# Substitutions in a minibinder against a putative nickel-responsive regulator

The target is a putative nickel-responsive regulator from Alphaproteobacteria.

Target sequence: MSNETPGLARLSMSLPADLFRQLDMMVEERGLPSRSQLIAELIRHSLAEHEAYTRPDEMLAGTITLVYRGDRGRVRHQLAQTQAEYLKEVISSQHVFLEDDQSLEVLLVQGPAVLLKELCDALRRVRGVHQLQLVTTTSLLPPLYEQDAGDVA

Starting binder: DPKTVRADVRASLERRGDKLFLIVNIVATVKRASGTRPWPYNFIILLKPGDSPRELAEDVTIDVLSMMLQ

Predicted starting complex, target first:
Amino acid sequence: MSNETPGLARLSMSLPADLFRQLDMMVEERGLPSRSQLIAELIRHSLAEHEAYTRPDEMLAGTITLVYRGDRGRVRHQLAQTQAEYLKEVISSQHVFLEDDQSLEVLLVQGPAVLLKELCDALRRVRGVHQLQLVTTTSLLPPLYEQDAGDVA
Amino acid sequence: DPKTVRADVRASLERRGDKLFLIVNIVATVKRASGTRPWPYNFIILLKPGDSPRELAEDVTIDVLSMMLQ
């Protein structure tokens, strides 16, 4: 059901005075024409962050950054085995072997939000991984499959 | 469906200060009737006393190839 005949909804609110002043400062700092514009932008930003939990088929691009303690290659082998099930989503990888037997891996990924979450969960379960963060965006990567003269079925 | 897997590997040594790094750039390619796709994998490895750069480059290449053959 639509909220209003002209396609707009009206909102009345009361805010603590300090917060209201901060809102007005943000409108001025961002060069926005109104409080309504700023509030709409804040809501859109929050909705974009929420999207990974409410739209599991949403195509996302992003990075998975993880840190693990090496074990003469055991952890690296297990991470590779895990990634083998997600080769459609994993675009590339950068590995840095650090001092103190620690390693950093950054995965460039793209795929449905649910599969990226599943990949993250699987990587977290590898013994030796002690930091992992997924950062996503809806700004998708360019097409990656048109680099060969052969056909694509 | 048969597939062809190849790895194009480039390895080099790079000194930064008193540390020596092995850089391994791997592009793994899987070719099938349905198409071809590259997977770039890059490794930056701090070399420690006793390390063999050749063995390390081979080890990470094997990991990448094993991943592609599953």

Every structure and binding outcome here is computed rather than measured.

## D63Y and M67H

The first variant changes two residues in the binder's helix, whose contacts are unknown because the starting design has no reliable pose. Predicted binding deteriorates. The variant cannot be placed reliably either, so contacts offer no explanation, and the start remains the current lead.

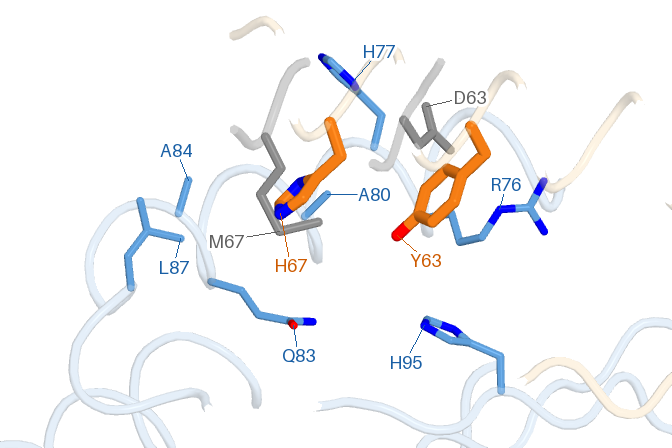
M67H and D63Y, with old side chains in gray, new ones in orange and target residues, including Arg76, His77 and Leu87, in blue. These views use one predicted model apiece and draw its polar contacts as dashes; the text goes by what most predictions agree on, which may be fewer bonds.

## Y41I and D63A

Tyr41, in the binder's third strand, becomes isoleucine, while helix residue Asp63 shrinks to alanine. Modelled association is disfavored relative to the current lead. No dependable pose emerges, and the two effects cannot be separated.

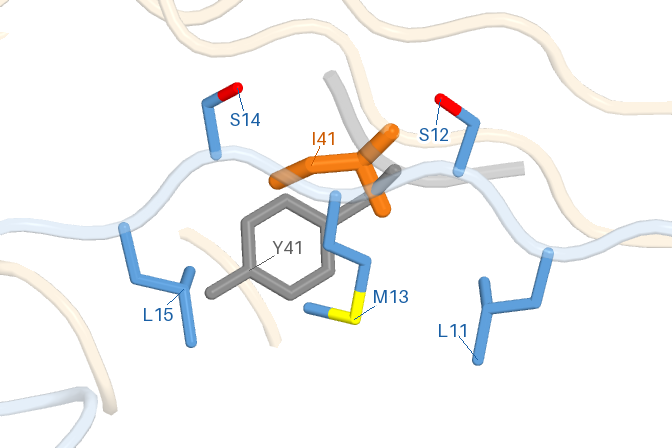
Y41I near target Leu11 through Leu15, with the old binder laid onto the new pose.

## I44Y

Ile44, another third-strand residue with no assigned contacts, becomes tyrosine. Predicted affinity holds about steady, so the current lead stays. Tyr44 packs against target Val96 and forms backbone hydrogen bonds with target His95 and Phe97. Such strand pairing uses no side-chain atoms, which may explain the tolerance.

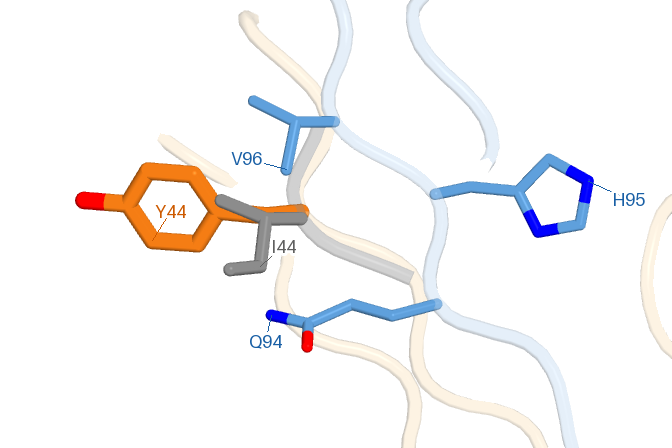
I44Y beside target Gln94, His95 and Val96.

## I62Y

A tyrosine replaces Ile62 in the binder's helix, where contacts are likewise unknown. Predicted binding improves, and this variant becomes the current lead. Tyr62 makes no consistent contact with the target, so the benefit may be indirect, perhaps through how the helix settles.

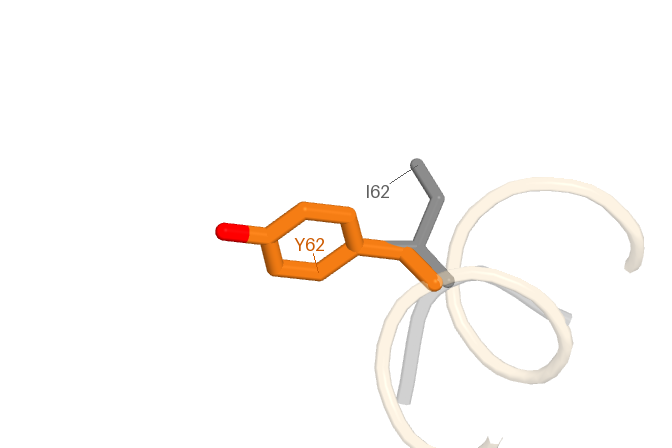
I62Y, with no target residue close enough to draw.

## M67L

Leucine replaces binder Met67, which lies against Ala80, Gln83, Ala84 and Leu87 on a target helix. Computed association is strongly disfavored relative to the current lead, and the pose becomes uncertain. Both residues are hydrophobic, so shape probably matters: flexible, unbranched methionine may fit where forked leucine cannot.

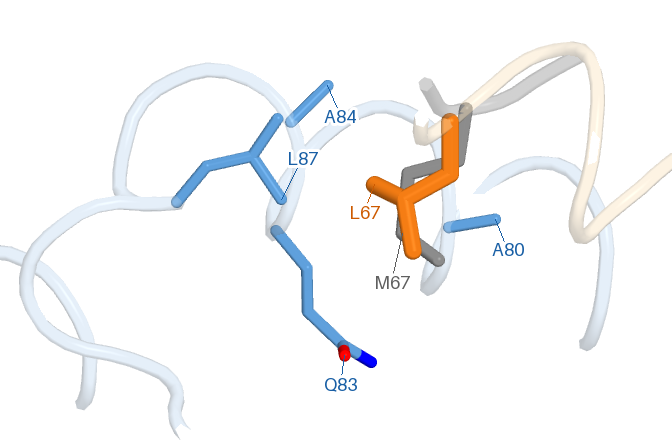
M67L with target Ala80, Gln83, Ala84 and Leu87.

## T36H and V60E

Binder Thr36 only grazes target Glu146, while binder Val60 rests against target Arg76. With histidine and glutamate in their places, predicted affinity falls sharply. Glutamate might seem a natural partner for arginine, but no trustworthy pose supports that pairing or shows which substitution does the damage.

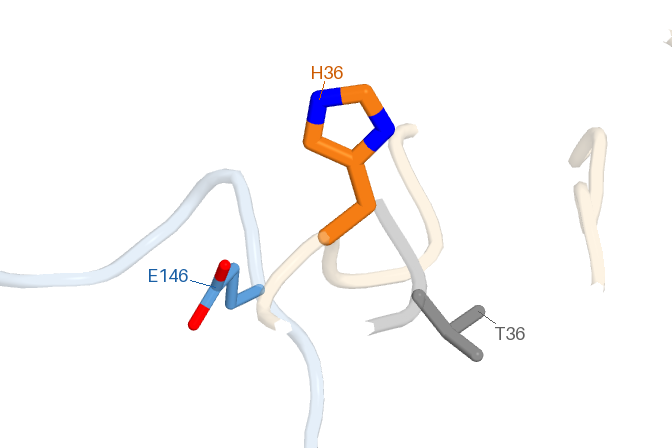
T36H near target Glu146, with the variant laid onto the earlier design's pose.

## Y41R

Binder Tyr41 hydrogen-bonds to target Gln83 and touches target Ser93. After Y41R, predicted binding remains comparable, and the current lead is kept.

Arg41 bonds to the target backbone at Val90 and Ile91 and packs against Ser92 and Ser93. Meanwhile, binder Arg37 loses its bonds to target Leu87 and Val90, and binder Trp39 loses its packing against Leu87. The gains and losses plausibly cancel.

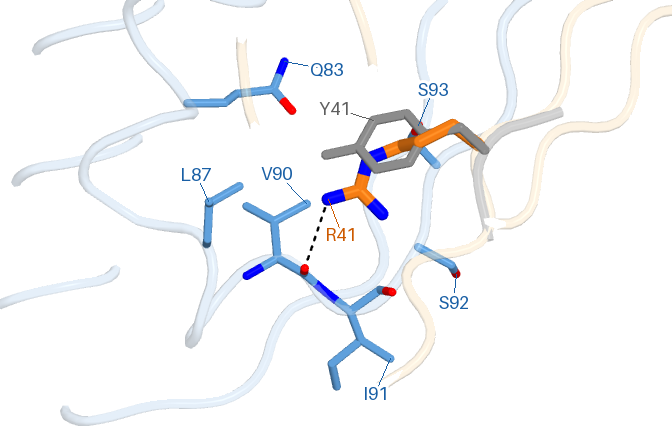
Y41R among target Gln83, Leu87 and Val90 through Ser93.

## M68Q

Met68, in the binder's helix, leans on target Leu87. With glutamine there, modelled association is disfavored relative to the current lead. The pose is unresolved, but a polar amide is probably a poorer neighbor for leucine than methionine is.

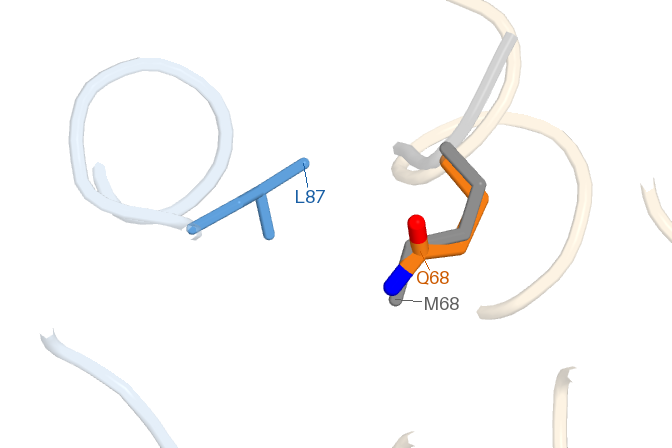
M68Q beside target Leu87.

## R37F

Binder Arg37 hydrogen-bonds to the target backbone at Leu87 and Val90 and contacts target Tyr145. With phenylalanine introduced, predicted affinity falls, and no reliable pose remains. Arginine can donate hydrogen bonds to backbone carbonyls near a helix end, and the ring's inability to do so likely matters.

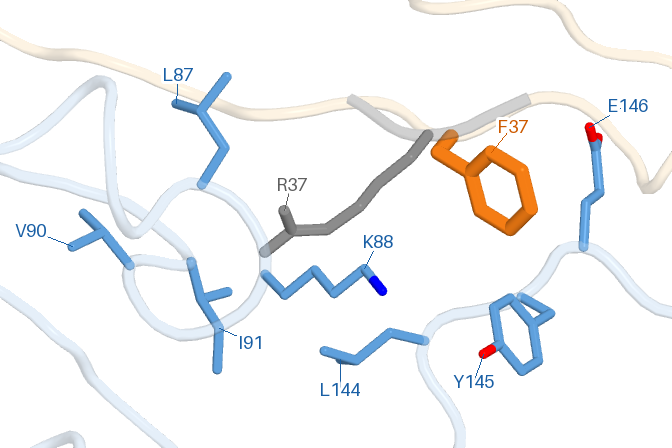
R37F with target residues including Leu87, Val90 and Tyr145.

## K19Y

Lys19, on the binder's second strand, forms a salt bridge with target Glu99. After K19Y, predicted binding deteriorates. The new contacts are uncertain, though losing the charge pair is a reasonable explanation.

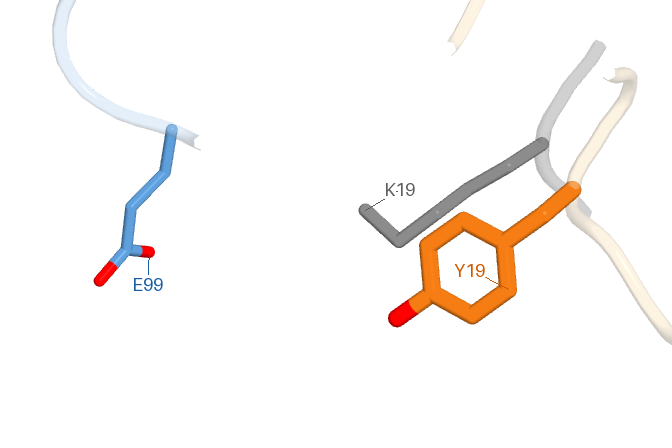
K19Y beside target Glu99.

## R37Y

Tyrosine now replaces binder Arg37, the partner of target Leu87, Val90 and Tyr145. Computed association is less favorable than for the current lead, and the binder has no clear placement. A hydroxyl on the ring apparently cannot stand in for arginine's charged, flexible set of hydrogen-bond donors.

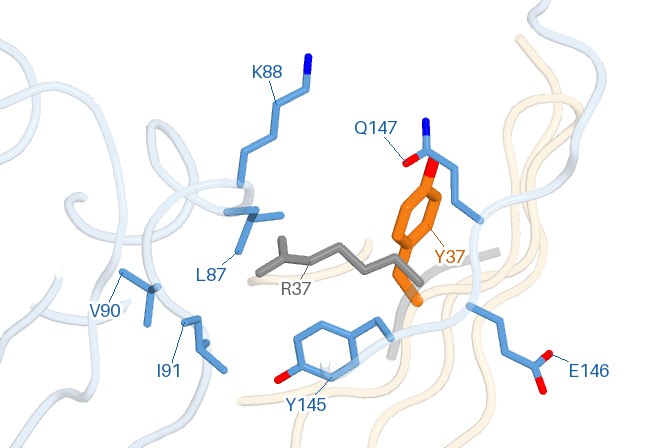
R37Y with target residues including Leu87, Val90 and Tyr145.

## P38S

Pro38, in the binder's third strand, sits against target Tyr145. With serine there, predicted binding improves greatly, and the current lead now carries I62Y and P38S.

Ser38 forms a backbone-to-backbone hydrogen bond with target Glu146. Binder Thr36 gains a backbone hydrogen bond to target Asp148, and binder Arg37 trades its contact with target Tyr145 for packing and a backbone bond at target Lys88. Proline lacks an amide hydrogen and restricts the chain, so removing it probably lets this stretch pair with the target's loop.

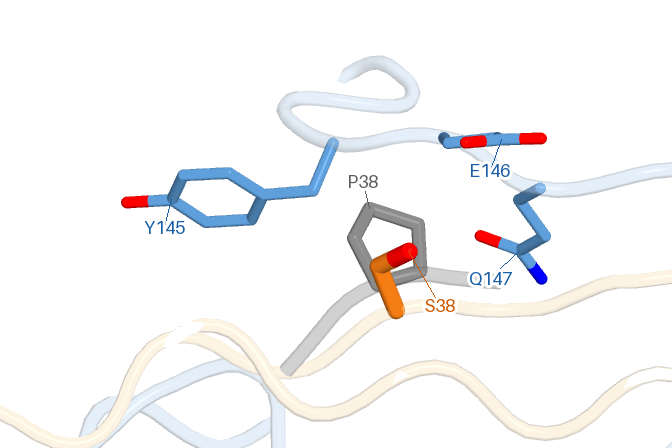
P38S alongside target Tyr145, Glu146 and Gln147.

## T36R and F43Y

Binder Thr36 bonds through its backbone to target Asp148, and binder Phe43 packs against target His95 and Phe97. With arginine and tyrosine introduced, predicted affinity rises, and both join the current lead.

Arg36 keeps those bonds and adds packing and a salt bridge with target Glu146, while Tyr43 retains only His95. Binder Val30 and Arg32 now reach target Val152, and binder Tyr62 meets target His77. In exchange, binder Lys48 loses a salt bridge to target Asp101, and binder Tyr41 stops packing against target Gln83. A positive charge plausibly suits the acidic loop, but neither substitution is tested alone.

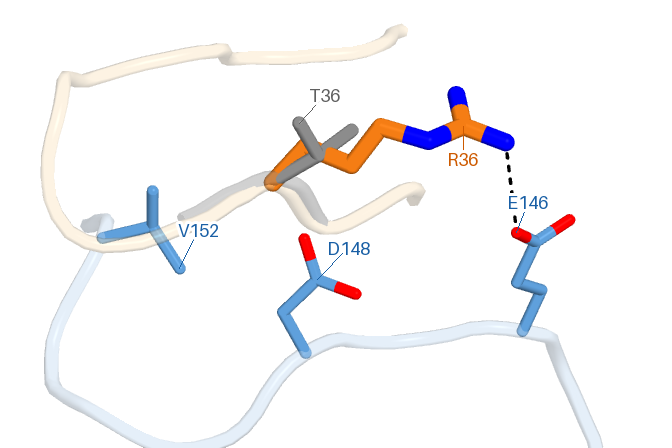
T36R with target Glu146, Asp148 and Val152.

## R37F and S66M

Binder Arg37 now bonds to the target backbone at Leu87, Lys88 and Val90, whereas binder Ser66 just brushes target His77 and Gln81. For the variant carrying R37F and S66M, modelled association is strongly disfavored. No convincing pose remains. The result fits the earlier Arg37 replacements, although Met66 may contribute.

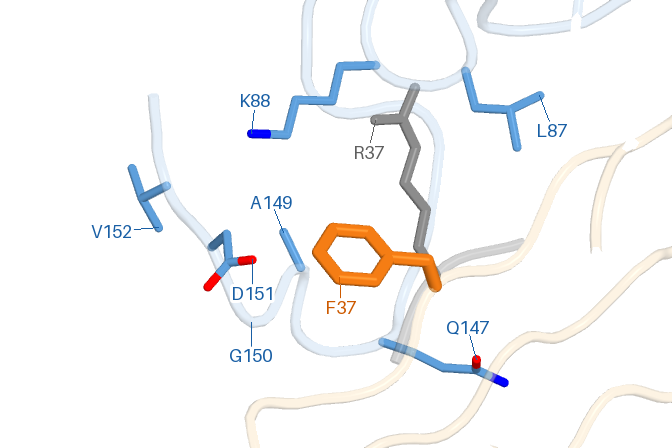
R37F with target residues including Leu87, Lys88, Gln147 and Val152.

## R36S and N42T

Binder Arg36 engages target Glu146 and Asp148, and binder Asn42 pairs its backbone with target Ser93 and His95. With serine and threonine introduced, predicted affinity falls.

Both positions keep their backbone pairing, and Thr42 adds contact with target Gln94. However, Ser36 loses Glu146 and some hydrogen bonding to Asp148, and binder Tyr41 leaves target Val90. The missing salt bridge is a plausible cause, though it is not isolated.

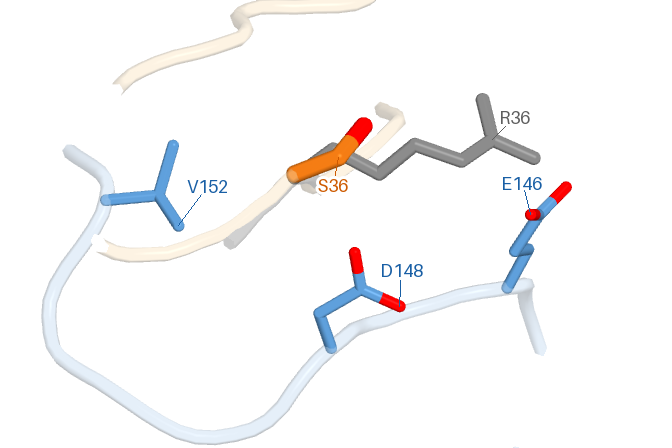
R36S with target Glu146, Asp148 and Val152.

## Y41Q

Binder Tyr41 hydrogen-bonds to target Gln83 and lies against target Val90 and Ser93. After Y41Q, predicted binding deteriorates sharply.

Gln41 only hydrogen-bonds to Ser93. Binder Arg32 and Arg37 also lose target Val152, and Arg37 loses target Gln147. Since arginine is tolerated at position 41 in an earlier lead, the site may need a large side chain with a broad, flat end more than an aromatic ring as such.

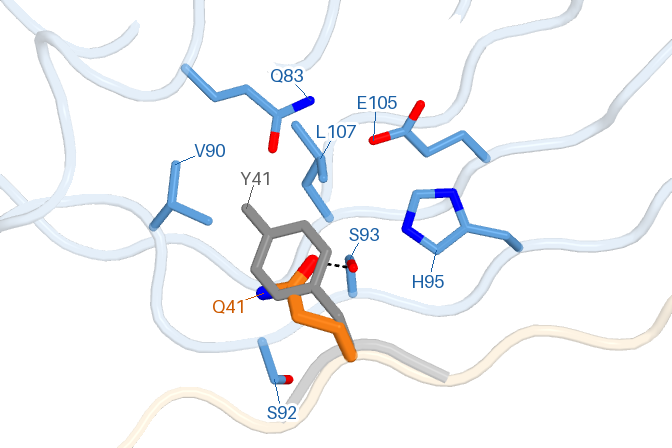
Y41Q with target residues including Gln83, Val90 and Ser93.

## P40Y and N42T

Binder Pro40 nestles against target Ser92 and Tyr145 and pairs with the Ser93 backbone, while binder Asn42 pairs with target Ser93 and His95. With tyrosine and threonine in their places, computed association is disfavored relative to the current lead.

The pairing survives, Thr42 touches target Gln94, and binder Asp63 gains target Ala80. Yet Tyr40 loses Ser92, and binder Arg36, Trp39 and Tyr41 lose interactions with target Asp148, Val90 and Gln83, respectively. The substitutions may shift the strand, but their shares are unknown.

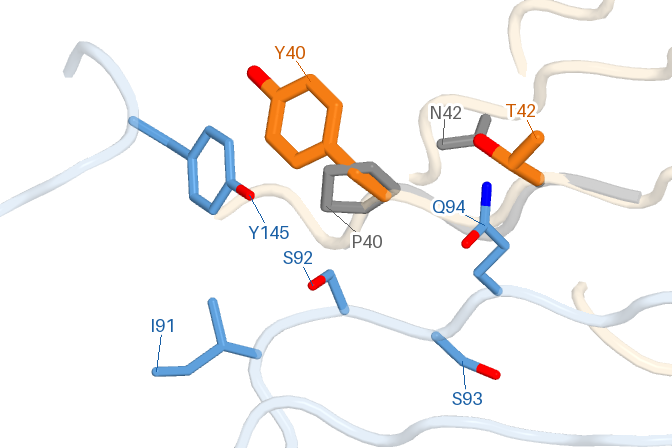
P40Y and N42T with target Ile91 through Gln94 and Tyr145.

## The design with T36R, P38S, F43Y and I62Y

The best design overall carries these four substitutions and is predicted to bind far better than the start.

Final binder: DPKTVRADVRASLERRGDKLFLIVNIVATVKRASGRRSWPYNYIILLKPGDSPRELAEDVTYDVLSMMLQ

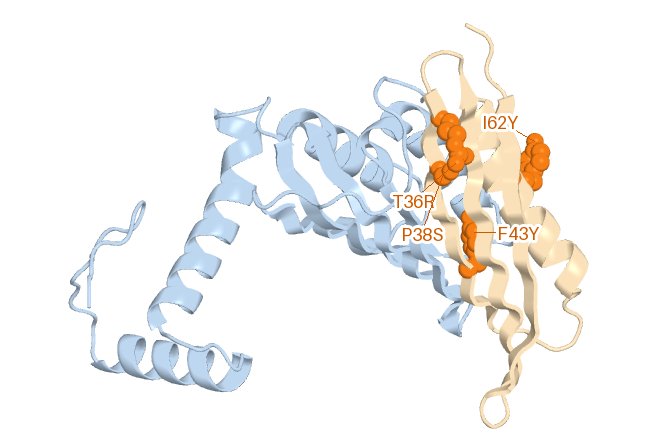
The final complex, with the target in pale blue, the binder in pale orange and side chains that differ from the start as orange spheres.

The predictions favor a binder strand that pairs with target Ser93, His95 and Phe97 through positions 40, 42 and 44, and also follows the target loop around Asp148. Along that strand, they prefer serine to proline at 38, arginine at 37 to bond with the target backbone, and a large side chain such as tyrosine at 41. Arginine at 36, facing target Glu146, looks useful, though it is only tested in combination.

On the binder's helix, they favor methionines at 67 and 68 against the patch around target Leu87, and tyrosine at 62. Complementary charges complete the modelled interface, with binder Lys19 meeting target Glu99 and binder Asp63 meeting target Arg76.

The predictions argue against aromatic rings at binder position 37, tyrosine at 19, glutamine at 41 or 68, and even the seemingly conservative leucine at 67.